Reshaping a minibinder against an SCP2 domain-containing protein

The target is an SCP2 domain-containing protein from a Euryarchaeota archaeon.

Target sequence: MSKMFTEEWFHSFCEMINGDKRYNSNGKGWLWDVDFVIRGDENSNAIKPGLNVRARLKLRDGRCEGVELVKREMERRDGYVIEGKASTWEGVIEGRMTIINAILKGDLSVTGNMRKLTEYILAANDLVRIARMVK

Starting binder sequence: NEEEEEREALFRLVAAVRRRLQEAIRNVDDPEEKEFLQFLYRQLERIAEDAEDEDDFEALGLFIFVILQILNQ

In silico complex, binder last:
């Protein structure tokens, strides 16, 4: 079992996305990268305070073409950024809280074109479901 | 129970957001913007009516969040 939020974990996530028939269908037409920004904190089992992970998933047309670990100061590109503390991400992925509750409380932030996202809500929700299954 | 109370609150929020969408539709002049808002209204209704399991309710909540981001800008 890969440790959460490592490069290996994100590559497994990308592979599971490609193997998920629901996401493959619901994500058709999607053309934008999604960056997962995880800030380490004292309550995290995975990432210590002061450490950050930014993983860019190359999502295209219902598939994941790859993962890139990027520097946090890279210039903003078209796409989506979902950001929060590692302990918050752990809670969402382990099923202790819903992603919507984390977002509404301000513990996760979402940046990107919301109008485009309205057509792909099921795909977005599929990504959370798949993340919970990554070993 | 807590799960049922959360679902009831979610559907009350659905009703409130549908009302806001109807108001926005009435007040918008741009035909493309009106068509988009009408799409949101129809999709919200469909997703809310079809919701059965926890995965469906999570997707509904996410859709409501996104709609509110659009309406509150």
């Amino acid at each position: 079992m890969s440790k959460m939020f490592t490069e290996e974990w994100f590559h497994s996530f990308c592979e599971m996305i490609n193997g998920d028939k629901r996401y493959n269908s619901n994500g058709k037409g999607w053309l934008w990268d999604v960056d997962f920004v995880i800030r380490g904190d004292e309550n995290s089992n995975a990432i210590k305070p002061g450490l950050n992970v930014r993983a860019r998933l190359k999502l295209r047309d219902g598939r994941c073409e790859g993962v890139e670990l990027v520097k946090r100061e890279m210039e903003r590109r078209d796409g989506y950024v979902i950001e929060g503390k590692a302990s918050t991400w752990e809670g969402v992925i382990e099923g202790r809280m819903t992603i919507i509750n984390a977002i509404l409380k301000g513990d996760l932030s979402v940046t990107g074109n919301m109008r485009k996202l309205t057509e792909y809500i099921l795909a977005a929700n599929d990504l959370v479901r798949i993340a919970r299954m990554v070993k | 129970n807590e799960e049922e109370e959360e679902r009831e609150a979610l559907f009350r929020l659905v009703a409130a957001v549908r009302r806001r969408l109807q108001e926005a539709i009435r007040n918008v002049d741009d035909p493309e913007e009106k068509e988009f808002l009408q799409f949101l209204y129809r999709q919200l209704e469909r997703i809310a009516e079809d919701a059965e399991d926890e995965d469906d309710f999570e997707a509904l909540g996410l859709f409501i969040f996104v709609i509110l981001q659009i309406l509150n800008q």

Every structure and every effect on binding described here is a computer prediction, not a measurement.

The first step is F36M+E58T. In the binder's second helix, F36 rests against target R115. In its third, E58 touches target T98 and I99, hydrogen-bonds to the I99 backbone and forms a salt bridge with R132. The modelled interaction gets weaker, so the starting design remains the baseline. M36 still meets R115, but T58 trades the glutamate's partners for target N125, and binder D55 loses its backbone hydrogen bond to N125. Either swap could be responsible.

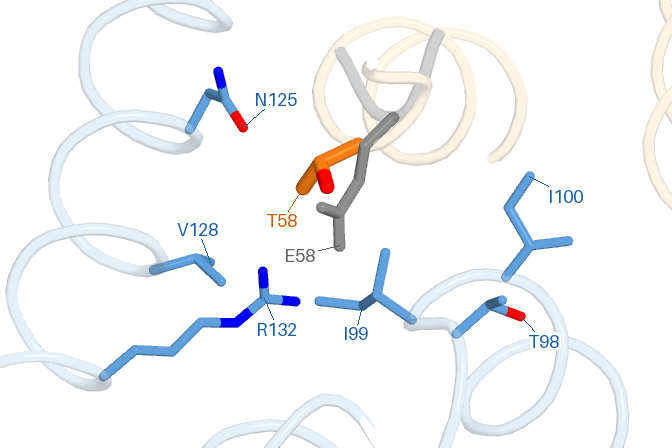
E58T near target T98, I99, N125 and R132, with the old side chain in gray, the new one in orange and target residues in blue. Each close-up shows one of several predicted models, with close polar atoms joined by dashes; a bond that most other predictions lack is treated as absent in the text.

Next, V66R replaces a third-helix valine nestled among target M114, L117 and I121. The modelled interaction becomes much weaker, and the swap is dropped. The binder can no longer be placed reliably, probably because a long, charged side chain does not fit this hydrophobic patch.

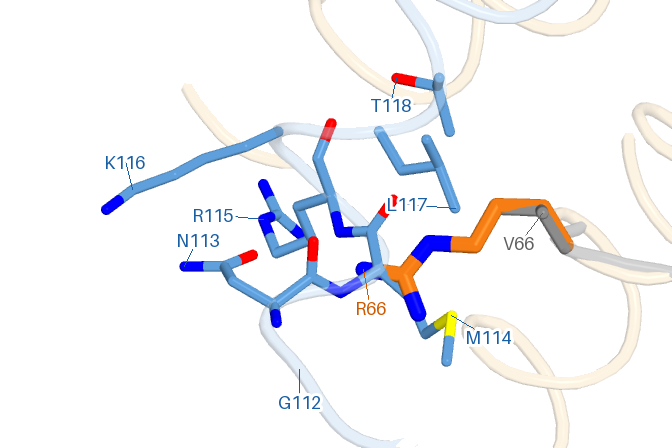
V66R laid onto the earlier design's pose, near target M114, R115, L117 and T118.

F36Q+F39D changes second-helix rings that lie against target R115 and E119, respectively. The result is a much weaker modelled interaction, and both phenylalanines stay. Q36 hydrogen-bonds to R115, while D39 finds no lasting partner. Lost aromatic surface and a negative charge near E119 are both plausible costs.

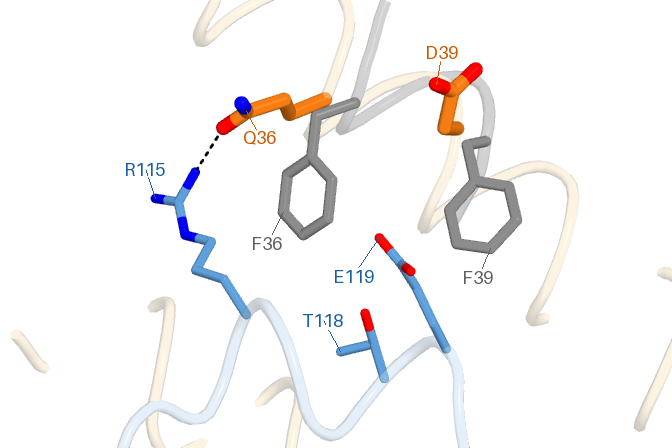
F36Q+F39D beside target R115, T118 and E119.

In E33Q+Q69V, the binder exchanges a second-helix glutamate paired with target R115 and a third-helix glutamine touching target M114. The modelled interaction weakens, and the baseline holds. Each new residue only grazes the old partner. Neutral glutamine cannot form the salt bridge, which may explain the decline, though the valine could contribute.

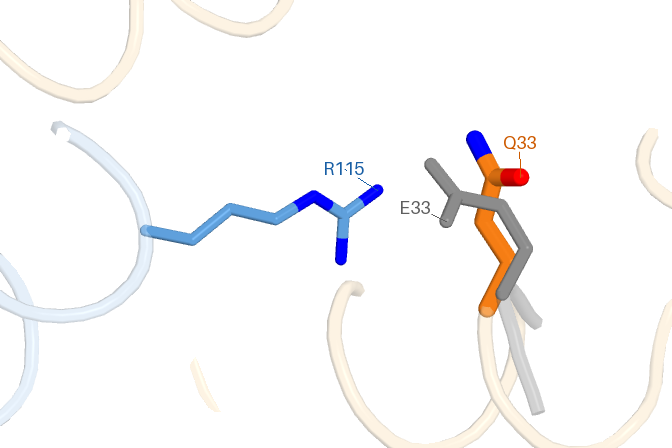
E33Q beside target R115.

The following step, F36M+Q69R, alters the binder's ring against target R115 and its glutamine against target M114. This weakens the modelled interaction greatly and is discarded. Both contacts survive, and R69 adds a hydrogen bond to the backbone of target V110, but binder E33 loses its salt bridge to R115. A new bond apparently need not make up for a disturbance nearby.

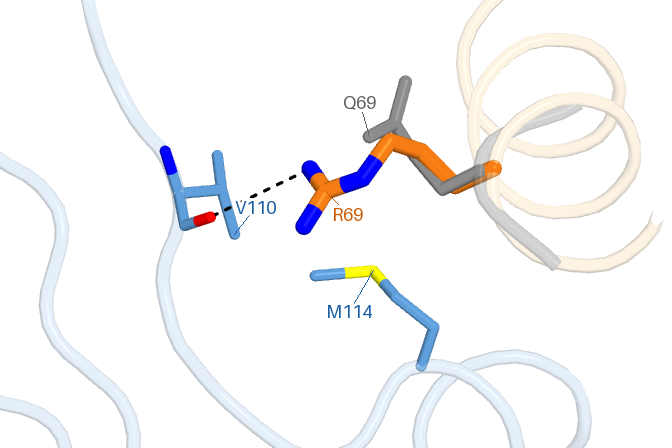
Q69R beside target V110 and M114.

F39W acts alone on the second-helix ring that touches target E119. The modelled interaction gets stronger, and W39 joins the baseline. Tryptophan keeps the E119 contact and also reaches target T118, so its broader ring probably helps by covering more of that helix. With no other swap involved, the credit belongs to this position.

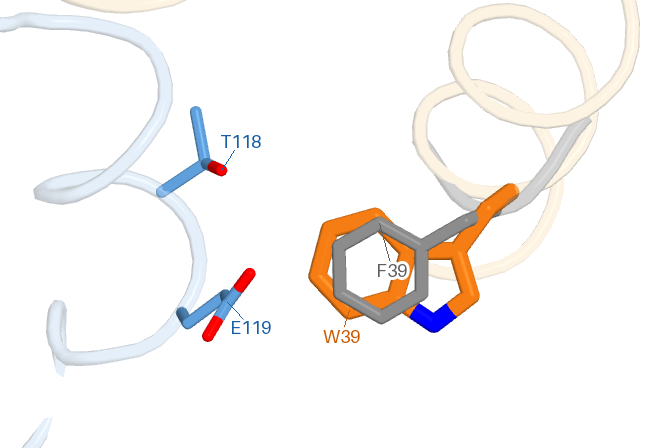
F39W beside target T118 and E119.

L62M+F63N changes neighbors in the third helix. Binder L62 lightly brushes target I100, I103, I121, A124 and N125, while F63 leans on target T118 and I121. The modelled interaction comes out weaker, so neither is kept. M62 settles against target I99, A124 and N125, but N63 retains only I121. Replacing a hydrophobic ring with a small amide may cost more than the methionine recovers.

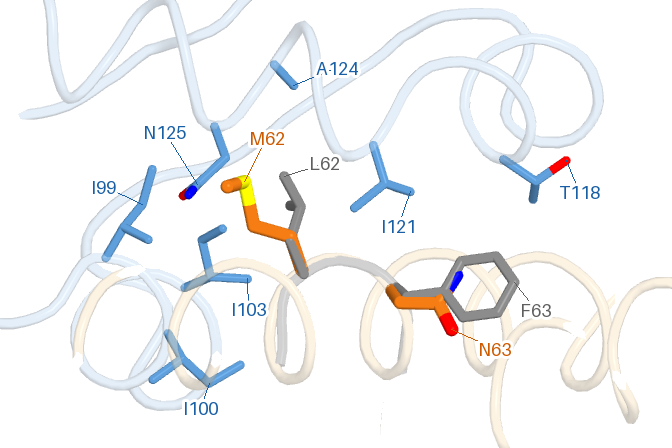
L62M+F63N among target I99, T118, I121, A124 and N125.

Further along that helix comes F65I+Q69A. Binder F65 contacts target I100, I103 and V110, and Q69 contacts target M114. The pair strengthens the modelled interaction and is carried forward. I65 lies against target I100, I103 and L104, and A69 still meets M114, although binder E58 lets go of target I99. Compact nonpolar side chains may suit this greasy surface, but the two contributions cannot be separated.

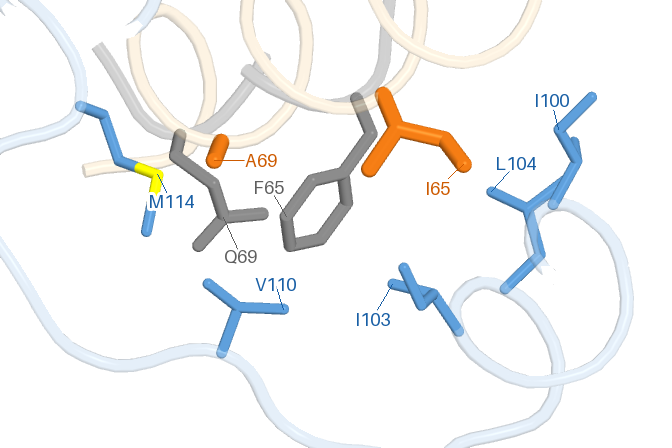
F65I+Q69A among target I100, I103, L104, V110 and M114.

I47F+I65A enlarges a second-helix residue with no regular target partner and trims the isoleucine against target I100, I103 and L104. The modelled interaction is essentially unchanged, and the baseline stays. F47 reaches target I121 and L122, while A65 keeps only I103. A gain at one site may offset a loss at the other.

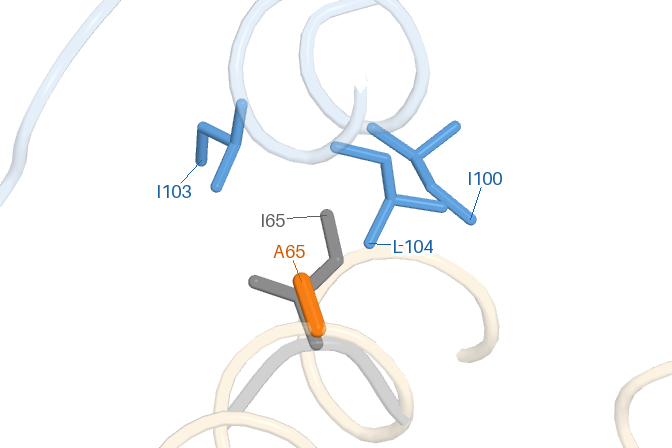
I65A beside target I100, I103 and L104.

W39Y+I70W involves the binder's tryptophan on target T118 and E119 and a third-helix isoleucine on target M114 and R115. A far weaker modelled interaction rules the pair out. No dependable bound arrangement emerges, so new contacts cannot be read. Crowding by the bulky ring at position 70 is one possibility, and reduced coverage at 39 is another.

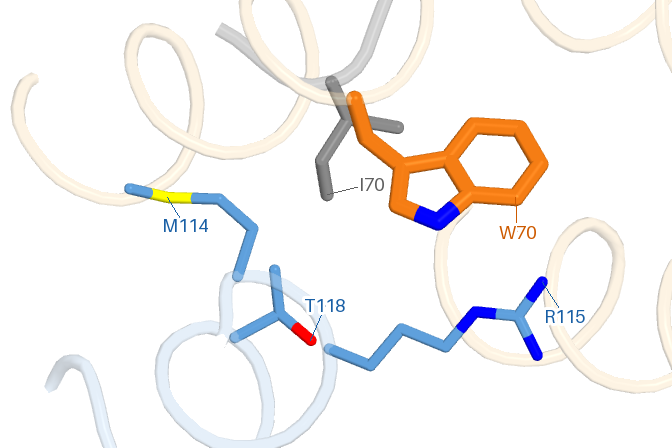
I70W beside target M114, R115 and T118.

D55N+A59Q moves to the early part of the third helix. Binder D55 forms a salt bridge with target R22 and hydrogen-bonds to target N125, though it sits near the like-charged target D126. Binder A59 also touches N125. Here the modelled interaction gets much weaker, and both swaps are rejected. N55 keeps the hydrogen bonds and removes the like-charge pairing, but loses the salt bridge. Q59 reaches target L122 as well as N125, while binder V66 parts from target I121. The charge pair may matter, or the larger glutamine may displace the helix.

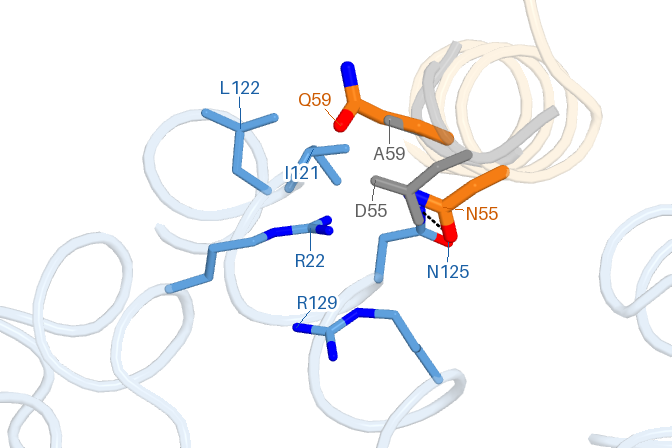
D55N+A59Q near target R22, I121, L122 and N125.

With F36W+D55Y, large aromatics replace the binder's ring on target R115 and its aspartate bonded to target R22 and N125. The modelled interaction is weaker, leaving the baseline in place. W36 maintains the R115 contact, but Y55 has no stable partner, and binder V66 again separates from target I121. Losing the aspartate's polar bonds seems the likelier cause.

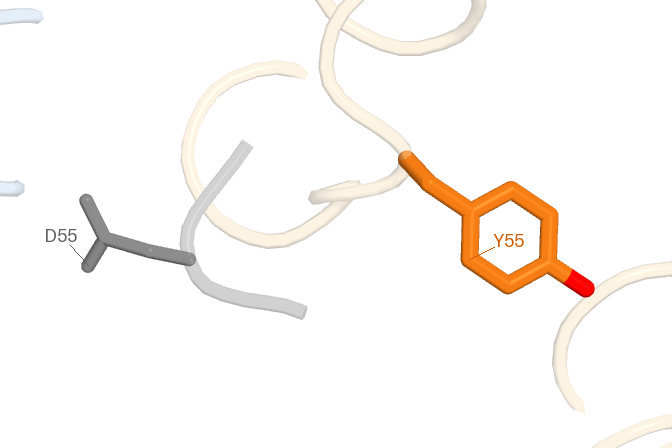
D55Y with the old binder laid onto the new pose and no target residue close enough to be drawn.

L40F+E58L replaces a second-helix leucine resting on target T118 and the glutamate paired with target R132. The modelled interaction weakens sharply, and the pair is set aside. The binder's placement is too uncertain for contacts to explain why. Phenylalanine might crowd T118, or leucine might be poorly suited to the partly polar surroundings of position 58.

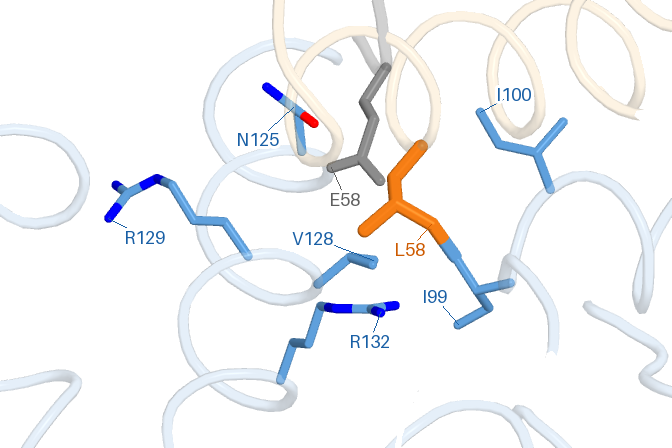
E58L near target I99, N125, V128 and R132.

Another step, E33W+L62F, changes the binder's salt-bridge partner for target R115 and the leucine now touching target I99 and N125. The modelled interaction turns much weaker, so neither swap survives. F62 adds contacts with target I121, A124 and V128, and W33 lies against R115. However, the salt bridge is gone, binder W39 leaves target T118 and E119, and binder D55 loses a hydrogen bond to N125. Added bulk seems to buy local contact at the expense of the wider fit.

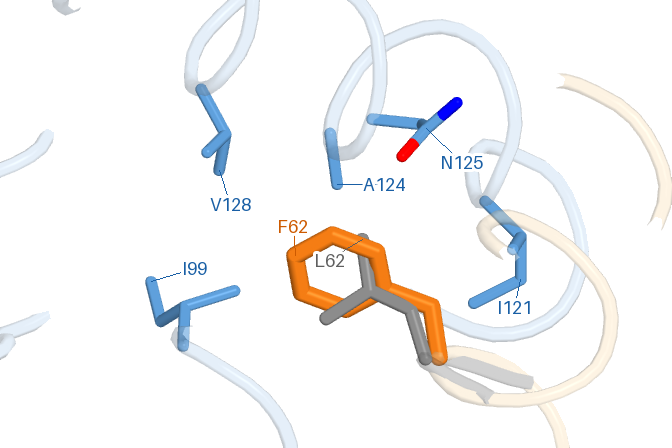
L62F among target I99, I121, A124, N125 and V128.

E58Q+Q73E neutralizes the glutamate paired with target R132 and adds a charge at the binder's C-terminal residue, which has no persistent target contact. The modelled interaction grows stronger, and both swaps enter the baseline. Q58 gives up the salt bridge but fits against target I99, N125 and V128 and hydrogen-bonds to N125, while binder L62 releases I99. E73 remains unengaged. The contacts point to Q58 as the likely source of the gain, although a longer-range charge effect from E73 cannot be excluded.

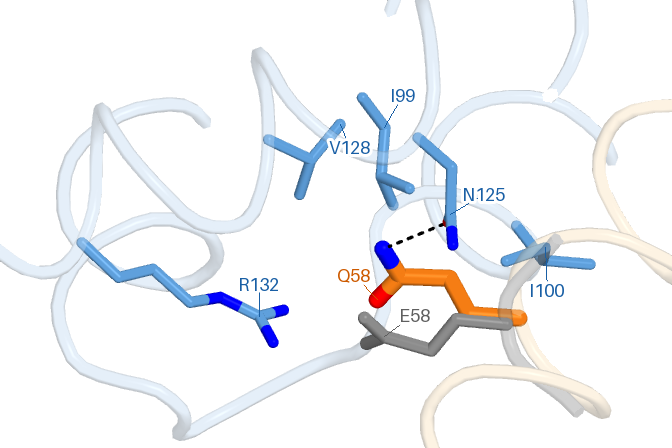
E58Q among target I99, N125, V128 and R132.

E6Y changes a first-helix residue that makes no consistent contact with the target. The modelled interaction stays about level, and E6 is retained. The tyrosine reaches target T98, but this contact is perhaps too peripheral to matter.

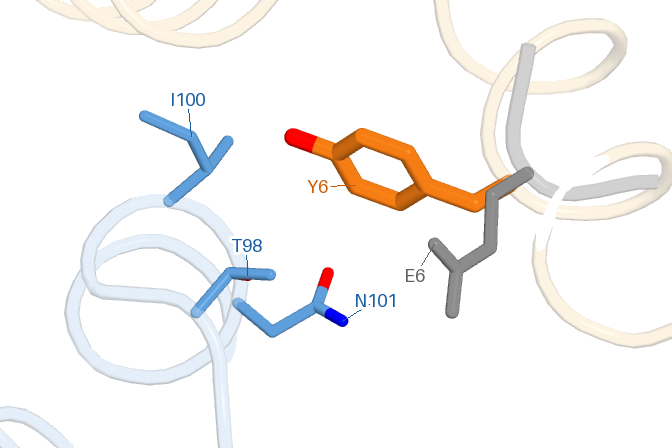
E6Y near target T98, I100 and N101.

A9G+I47L alters residues in the first and second helices, neither in regular contact with the target. Little changes in the modelled interaction, so the baseline stands. G9 has no target partner, and L47 only skims target I121, which gains binder L62 as a neighbor and loses binder V66. The packing appears simply to be redistributed.

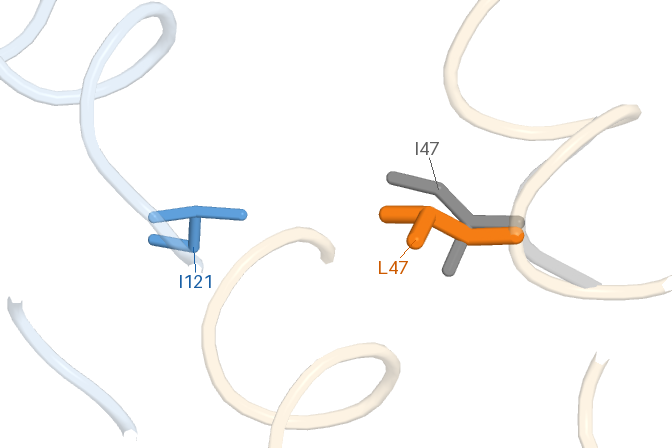
I47L beside target I121.

A59S+G61A slightly enlarges two third-helix residues. Binder A59 touches target N125 and makes a backbone hydrogen bond to it, while G61 scarcely reaches target I100. The modelled interaction gets weaker, and the pair is left out. S59 still touches and hydrogen-bonds to N125, though no longer through the backbone, and A61 rests on I100. These contacts do not clearly explain the decline.

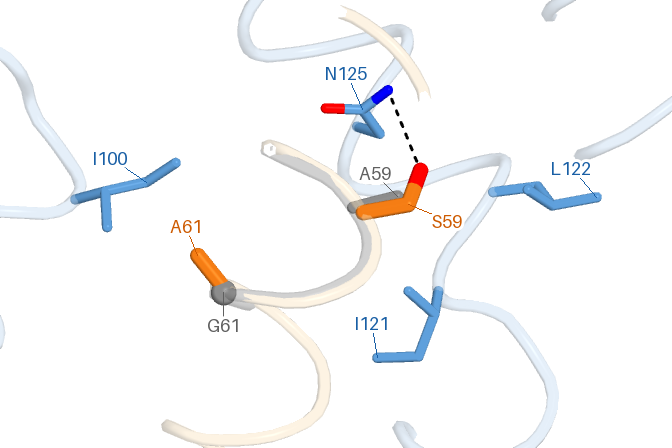
A59S+G61A near target I100, I121, L122 and N125.

The best design overall carries F39W+E58Q+F65I+Q69A+Q73E. Its modelled interaction is much stronger than that of the starting binder, and its interface is predicted with confidence.

Final binder sequence: NEEEEEREALFRLVAAVRRRLQEAIRNVDDPEEKEFLQWLYRQLERIAEDAEDEDDFQALGLFIIVILAILNE

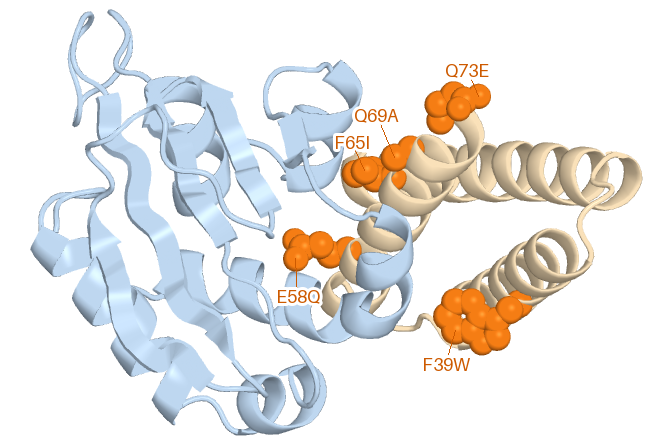
The whole final complex, with the target in pale blue, the binder in pale orange and side chains that differ from the start as orange spheres.

Against this target, the predictions favor a binder whose second and third helices present a hydrophobic center flanked by polar bonds. On the second helix, they favor glutamate at 33 and phenylalanine at 36 against target R115, tryptophan at 39 across target T118 and E119, and leucine at 40 against T118. Of the retained swaps, only the tryptophan shows its predicted benefit in isolation.

On the third helix, they favor aspartate at 55 for target R22 and N125, with glutamine at 58, a small alanine at 59 and leucine at 62 also gathered around N125. Nonpolar side chains complete the face: binder F63 on target T118 and I121, binder I65 on target I100, I103 and L104, and binder V66, A69 and I70 around target M114.

The predictions argue most directly against arginine at 66. With less certainty, since the swaps come in pairs, they disfavor removing the acids at 33 and 55, putting smaller polar residues in place of the rings at 36, 39 and 63, enlarging 59, and introducing bulky aromatics at 40, 62 or 70. They tend to reward an added contact only when the rest of the interface stays largely seated.